The starting design is a 68-residue minibinder with two helices joined by an acidic loop. Its target is the nucleic acid/nucleotide deaminase of a polymorphic system toxin from Actinocrispum wychmicini. All structures and binding effects described here are inferred by computation, and none is observed.

Target sequence: MSASITNSHGDSYPPQAAGLVENLPQRVTPSAQERTVGVTRIGDRVLPPIMSGYDPVFSELACRRLAAIGIDPAMLKSHVEVKLAALMIDTGQTQATVAINYTPCGFEVRRFAPDTCHRVLDDMLPPGYTLTVYGTTQDNAPFEWTYGRRNG

Starting binder: SDEEERIMRILPILMRNFADVVAKEEKEEEDEDDEYRKEEIREAREELIQQMKILIELMEIIMEKRRQ

Co-folded model of the target and the binder:
Amino acid sequence: MSASITNSHGDSYPPQAAGLVENLPQRVTPSAQERTVGVTRIGDRVLPPIMSGYDPVFSELACRRLAAIGIDPAMLKSHVEVKLAALMIDTGQTQATVAINYTPCGFEVRRFAPDTCHRVLDDMLPPGYTLTVYGTTQDNAPFEWTYGRRNG
Amino acid sequence: SDEEERIMRILPILMRNFADVVAKEEKEEEDEDDEYRKEEIREAREELIQQMKILIELMEIIMEKRRQ
């Protein structure tokens, strides 16, 4: 059995993301024109997709949460993972998984990169909240990372 | 609980915020004379309505937990 699953676009994801990745668009190419899409599962429900980009409700929730931890929200407030984390906090959803057609920003950077999703999600989520992100890398490998502080 | 009460207070506020933005964008589309700009406003409003569906699902999750 393969350690990954492949959706209709040929993008490889962790097998645990089955049921989420079938409706994702192809992996984002690093261009300013393509949007990250996230398909979220909470419990046994799959939510409608969350899109990257500014929106006046979800991005403003994200902005407030980023500001509360001292992070300049200008870029991250529009990211799927950050908008979802803010929604989790405001709705009391302590556990969520999301599959995205990309990887969290900052994951592949080895030097200091303070304003990236990979750096800020652990600080943003309160104790007891966890977010697992499934993705697909530029080398077509499955990506998985769980953010949060498990000891609350 | 206090956490549950906070969440139930916040959800209507978020839904009202979405509804207010949708209504504002509907009026902006009606007031716009340029057909290209009207289409851009309409597309942004339609996307916002799709994002509201996420809140509806979250409300259903919360209400289901309360019944249990």

Helix 2 makes most of the interface. Its I54, L55 and L58 cover a hydrophobic patch formed by target L47, P48, I50, F58 and L87. Its E57, E60 and E64 form salt bridges with target R45, and E47 pairs with target R35. Helix 1 lies alongside, reaching from target T91 past L61 to P56. Each design is compared with the baseline, the best one up to that point.

## Design 1

With D34S+E46K+E57I, predicted affinity rises. Binder positions 34, in the loop, and 46, on helix 2, make no lasting target contact before or after. At 57, isoleucine gives up the salt bridge to target R45 but rests against that residue, L47 and P48, a surface that plausibly suits a nonpolar side chain. Helix 1 also shifts its contacts, with I10 replacing L14 against target L61. The changes share the credit, and all enter the baseline.

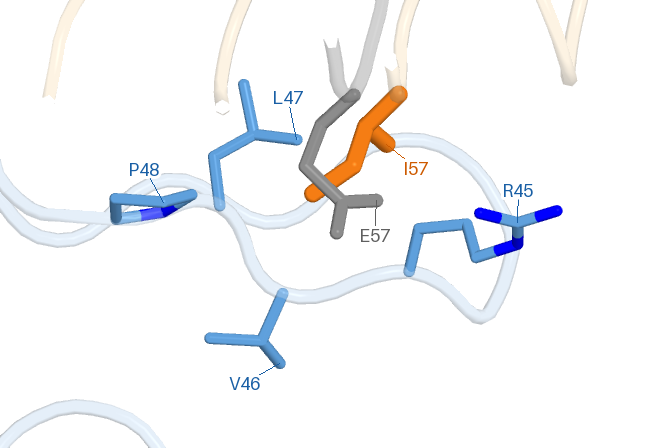
E57I is shown with the old side chain in gray, the new one in orange, and target R45, L47 and P48 in blue. The close-ups each come from a single predicted structure, whose polar contacts are dashed; the discussion ignores those that don't recur across predictions.

## Design 2

L14V+E47M+L55M+I57T is predicted to bind more weakly. On helix 1, V14 still meets target V57. On helix 2, M47 loses the salt bridge to target R35 and lies against D55, while M55 reaches target F58. T57 keeps target L47 but lets go of R45 and P48. The smaller, more polar threonine may cover that surface poorly, though its effect is not isolated. The baseline stands.

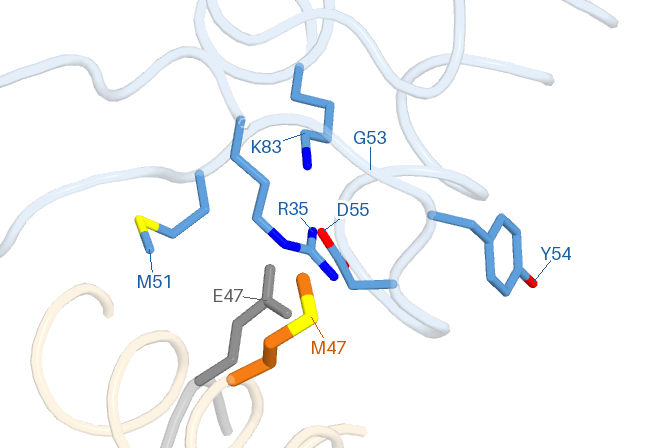
E47M is shown near target R35, M51 and D55.

## Design 3

For E3Y+R6H+I54W, predicted affinity falls sharply. The binder can no longer be placed reliably, so there are no new contacts to read. In the baseline, E3 and R6 on helix 1 meet target T91 and D90, and I54 sits among target L47, P48 and F58. Tryptophan may be too large there, but the helix 1 changes could also be responsible.

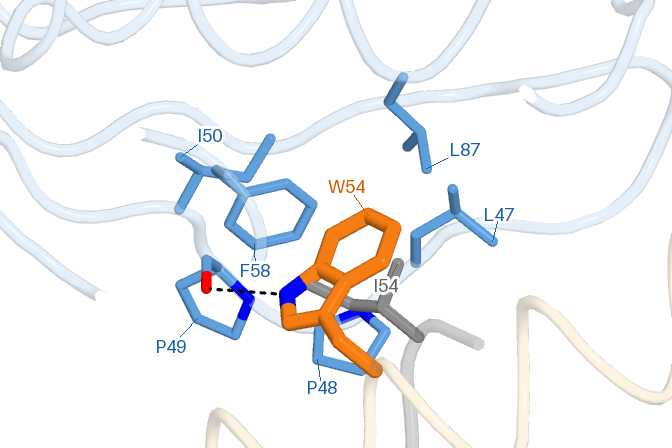
I54W is shown with target L47, P48, I50 and F58.

## Design 4

L48W+Q51K+I57E, all on helix 2, brings a large decrease in predicted affinity. L48 only grazed target V57, and W48 finds no stable partner. K51 stays against target F58 and reaches V57, but loses glutamine's hydrogen bond to D55. E57 recovers the salt bridge to target R45 while losing P48. Restoring that ion pair is not enough to offset whatever this combination costs.

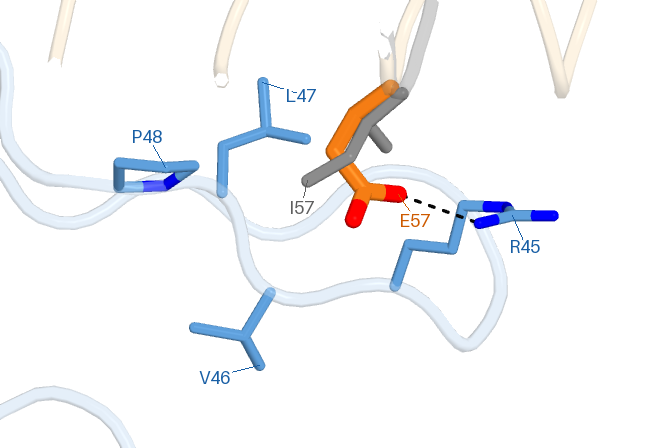
I57E is shown beside target R45, L47 and P48.

## Design 5

A44L alone increases predicted affinity. Alanine at this helix 2 position had no persistent contact, whereas leucine just reaches target P56. Binder E47 also gains a salt bridge to target K83. The longer side chain may help settle this end of the helix, although such light contact is only a partial explanation. L44 joins the baseline.

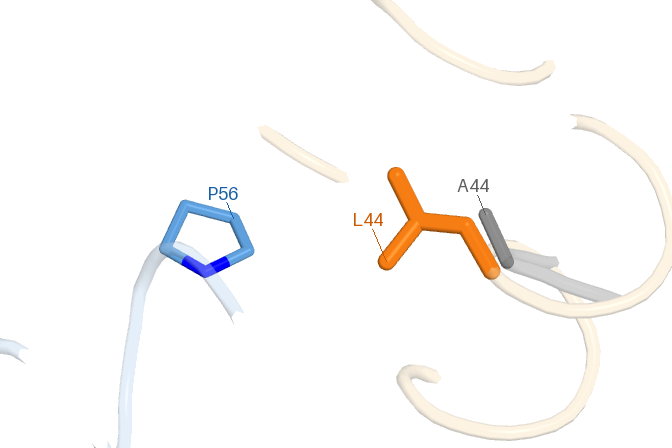
A44L is shown next to target P56.

## Design 6

E3R+Q50N+L55Y is predicted to bind much more weakly. R3 keeps target T91 and G92 and adds a hydrogen bond to Y129, and N50 bonds to the backbone of target P49. Where L55 lightly met target F58 and L87, tyrosine spreads across these, V57 and T91 and hydrogen-bonds to D90. Meanwhile, binder R6 loses its bond to the target I89 backbone and I10 leaves target L61. The bulky ring may be displacing helix 1; in any case, added contacts do not guarantee a better prediction.

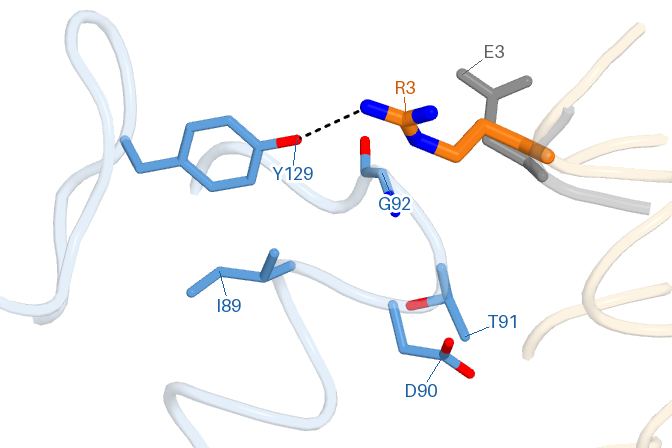
E3R is shown with target T91, G92 and Y129.

## Design 7

With I54D alone, predicted affinity drops steeply, and no dependable binding arrangement emerges. The isoleucine was nestled among target L47, P48, I50 and F58. Aspartate would bring a charge into that hydrophobic patch, shedding water with no obvious partner in return. That is the likely cause, and it marks binder position 54 as an anchor.

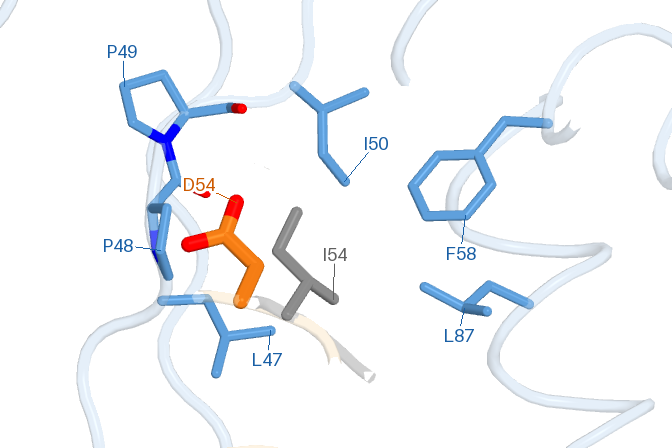
I54D is laid onto the baseline's pose, among target L47, P48, I50 and F58.

## Design 8

I7T+Q50L+L55M+K65R is predicted to bind more tightly. On helix 1, T7 keeps the contact with target T91. On helix 2, three glancing contacts firm up: L50 settles against target P49, M55 against F58 and L87, and R65 hydrogen-bonds to Q93. Leucine suits a proline ring, flexible methionine can adapt to a hydrophobic surface, and arginine offers reach and hydrogen-bond donors. Binder I13 also picks up target V57. No change is isolated, and all four are carried forward.

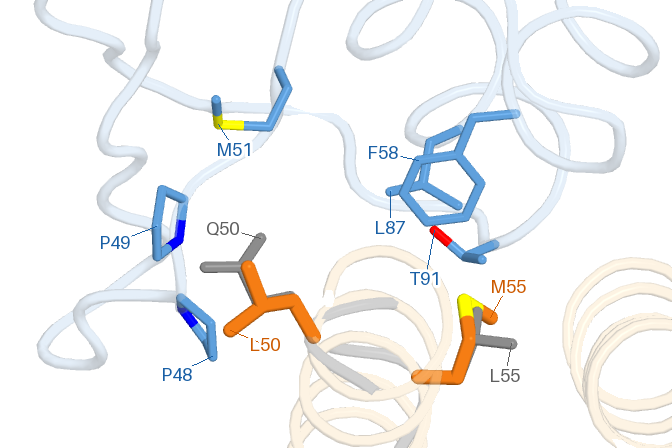
L55M and Q50L are shown with target P49, F58 and L87.

## Design 9

Predicted affinity decreases with I13R+I54V+E60G+R65G. On helix 1, R13 trades a nonpolar contact with target V57 for a position near target R64, a like charge. V54 keeps the isoleucine's partners, target L47, P48 and F58. The glycines remove the salt bridge to target R45 and the hydrogen bond to Q93, and may also loosen helix 2. Any of these changes could contribute, and none is kept.

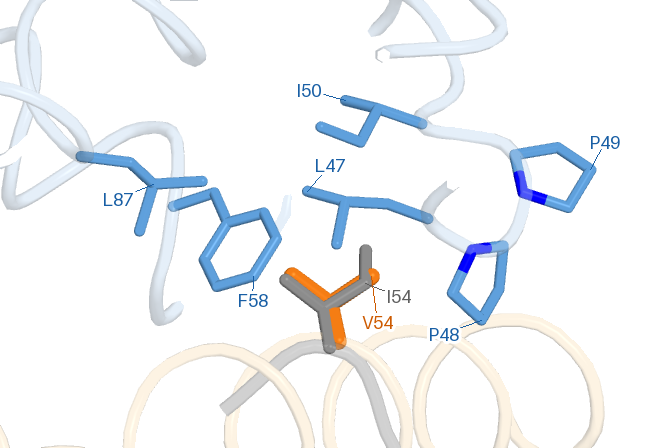
I54V is shown with target L47, P48 and F58.

## Design 10

E3D+L14V+E47M leaves predicted affinity about the same. The shorter D3 and V14 keep their partners, target T91 and G92 for the first and V57 for the second. M47 loses the salt bridge to target R35 but also ends the close approach to negatively charged D55, and now rests against D55 and M51. Binder E43 takes over the pairing with R35. The baseline is retained.

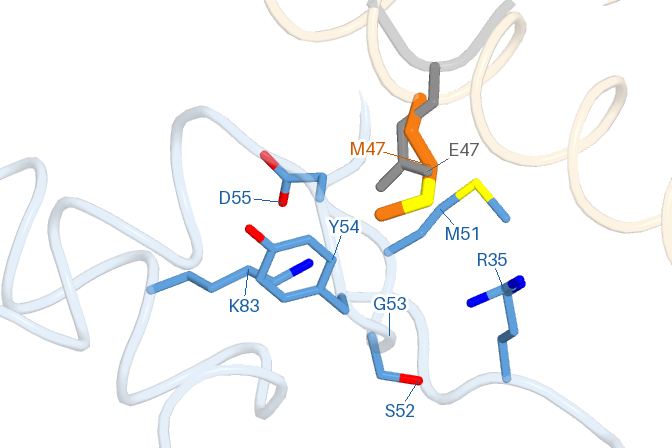
E47M is shown among target R35, M51 and D55.

## Design 11

E47M by itself also leaves predicted affinity essentially unchanged. Methionine again lies against target M51 and D55, this time with no replacement salt bridge to R35. Losing an attraction and a repulsion together may roughly balance. This suggests that E47M and L14V were not the main liabilities in design 2. The baseline keeps E47.

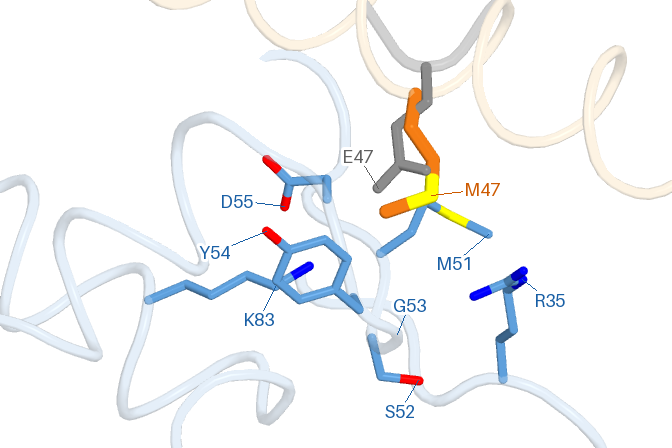
E47M is shown with target R35, M51, D55 and K83.

## Design 12

L14V+E32G+M52K is predicted to bind far more weakly. V14 still meets target V57, and neither loop position 32 nor helix 2 position 52 holds a target contact before or after. Yet binder I13 and N17 lose their hold on the target's P56 and V57 region. Since L14V was tolerated in design 10, suspicion falls on the other changes. A charge at 52 might disturb how the helices fit together, but the contacts do not establish a cause.

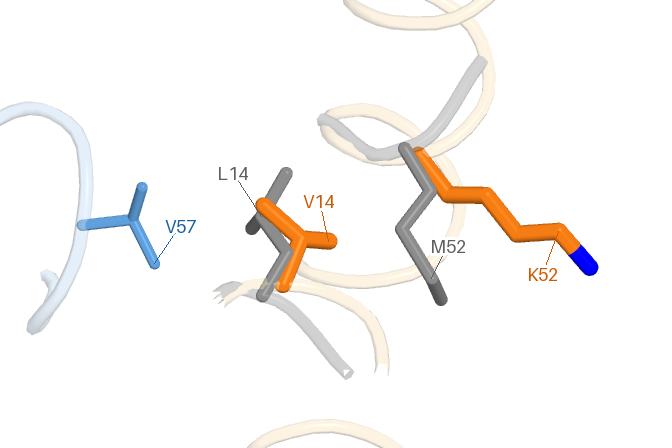
L14V and M52K are shown with target V57.

## Design 13

I61F alone lowers predicted affinity greatly. The phenylalanine, late in helix 2, keeps target I42 and R45 and adds Q93. Elsewhere, binder L50 and K53 gain target P48 as I57 loses it, and binder N17 leaves target P56 and V57. The ring probably needs more room than this site offers and shifts the binder, so I61 stays.

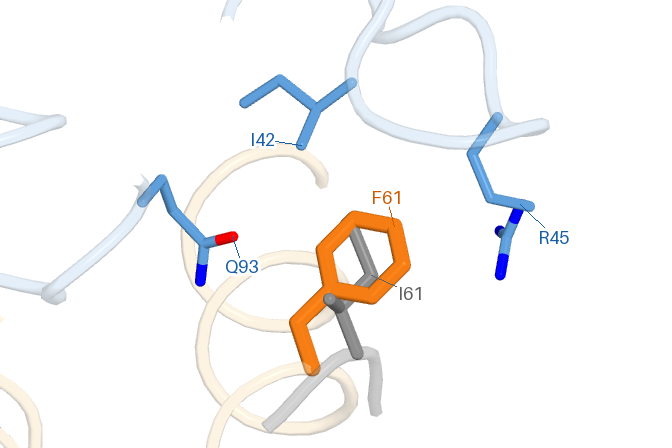
I61F is shown beside target I42, R45 and Q93.

## Design 14

With T7N, predicted affinity falls. Both side chains touch target T91 from helix 1, and nothing else changes, so the contacts do not explain the result. Threonine, like the original isoleucine, is branched and carries a methyl group, which may fit here better than a polar amide. T7 remains.

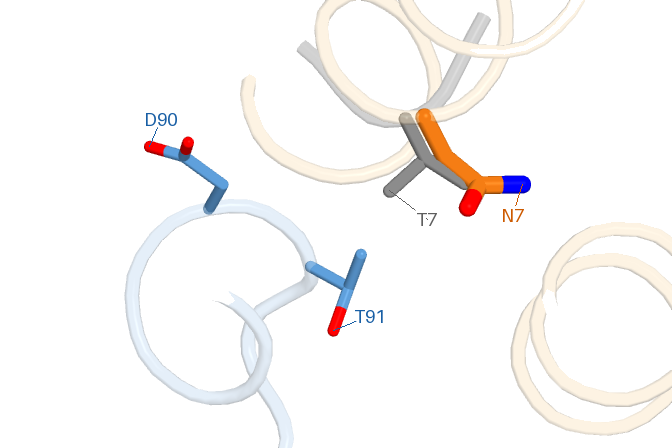
T7N is shown next to target D90 and T91.

## Design 15

I10L+L50I+K53S+R65M produces a large fall in predicted affinity, and the binder's placement becomes uncertain. In the baseline, I10 meets target L61, L50 meets P49, K53 brushes P48 and R65 bonds to Q93. Methionine cannot replace arginine as a hydrogen-bond donor, and exchanging leucine and isoleucine alters side-chain shape. Without new contacts to inspect, the loss cannot be assigned to any one change.

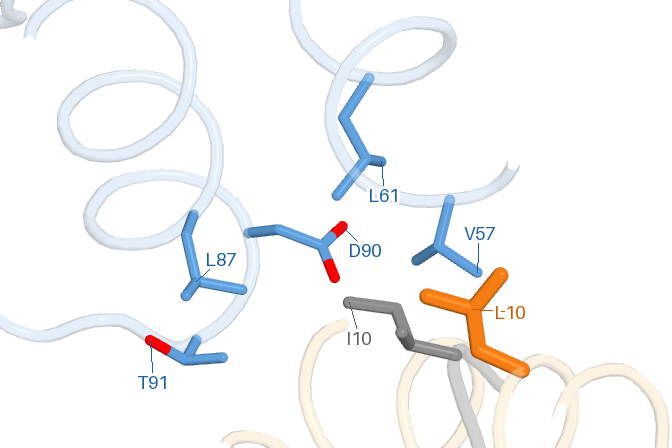
I10L is shown with target V57, L61 and L87.

## Design 16

E3R+Q51K+E60Y is predicted to bind much more weakly. R3 keeps target T91 and G92. K51 stays against target F58 and turns the hydrogen bond with D55 into a salt bridge, while Y60 replaces the salt bridge to target R45 with a hydrogen bond and close packing. These exchanges look reasonable locally, but binder I13 and N17 come away from the target. E3R and Q51K each appeared in an earlier design with a large predicted loss, though neither is tested alone.

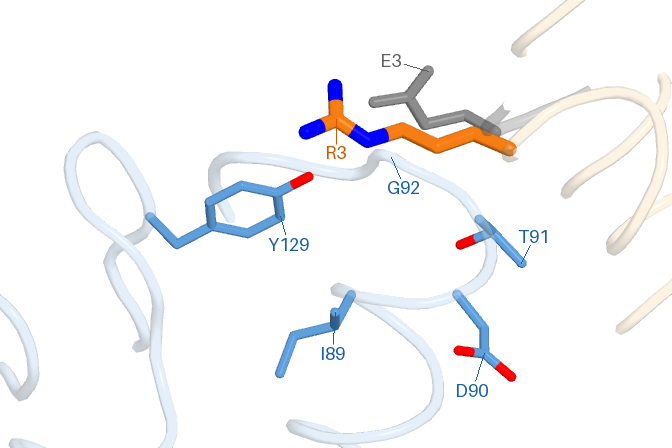
E3R is shown near target D90, T91 and G92.

## What the target favors

The best binder overall is design 8, which is predicted to bind far more tightly than the start. It carries I7T+D34S+A44L+E46K+Q50L+L55M+E57I+K65R.

Final binder: SDEEERTMRILPILMRNFADVVAKEEKEEEDEDSEYRKEEIRELRKELILQMKIMIILMEIIMERRRQ

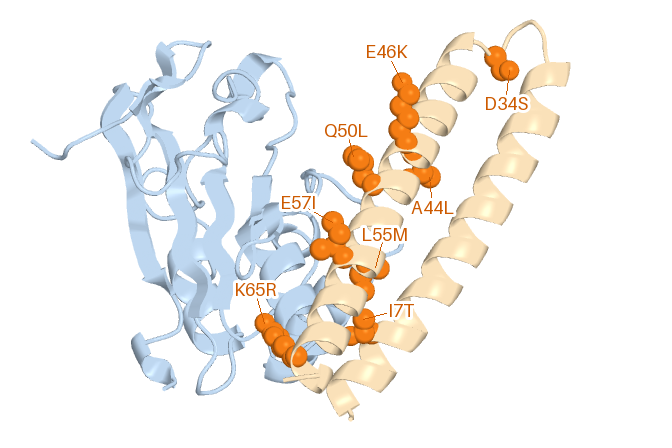
The final complex shows the target in pale blue, the binder in pale orange and the side chains that differ from the start as orange spheres.

The predictions favor medium-sized nonpolar side chains along helix 2. Binder I54 anchors the patch around target L47, P48 and F58, flanked by L50, M55, I57 and L58, while I61 fits against target I42 and R45. Single changes give the clearest support for I54, I61, L44 and T7; the case for L50, M55 and I57 rests on combinations.

Polar contacts border this core in the best model: binder E60 and E64 with target R45, Q51 with D55, R65 with Q93, and R6 with D90. Position 47 accepts either glutamate or methionine. Helix 1 supplies T7 against target T91, I10 against L61, and I13, L14 and N17 around V57, and several large predicted losses coincide with its contacts slipping.

The predictions argue against an acidic residue at binder position 54, phenylalanine at 61 and asparagine at 7. More tentatively, they disfavor large aromatics elsewhere on helix 2, lysine at 51 or 52, arginine at 3 or 13, and glycines that remove the bordering polar contacts.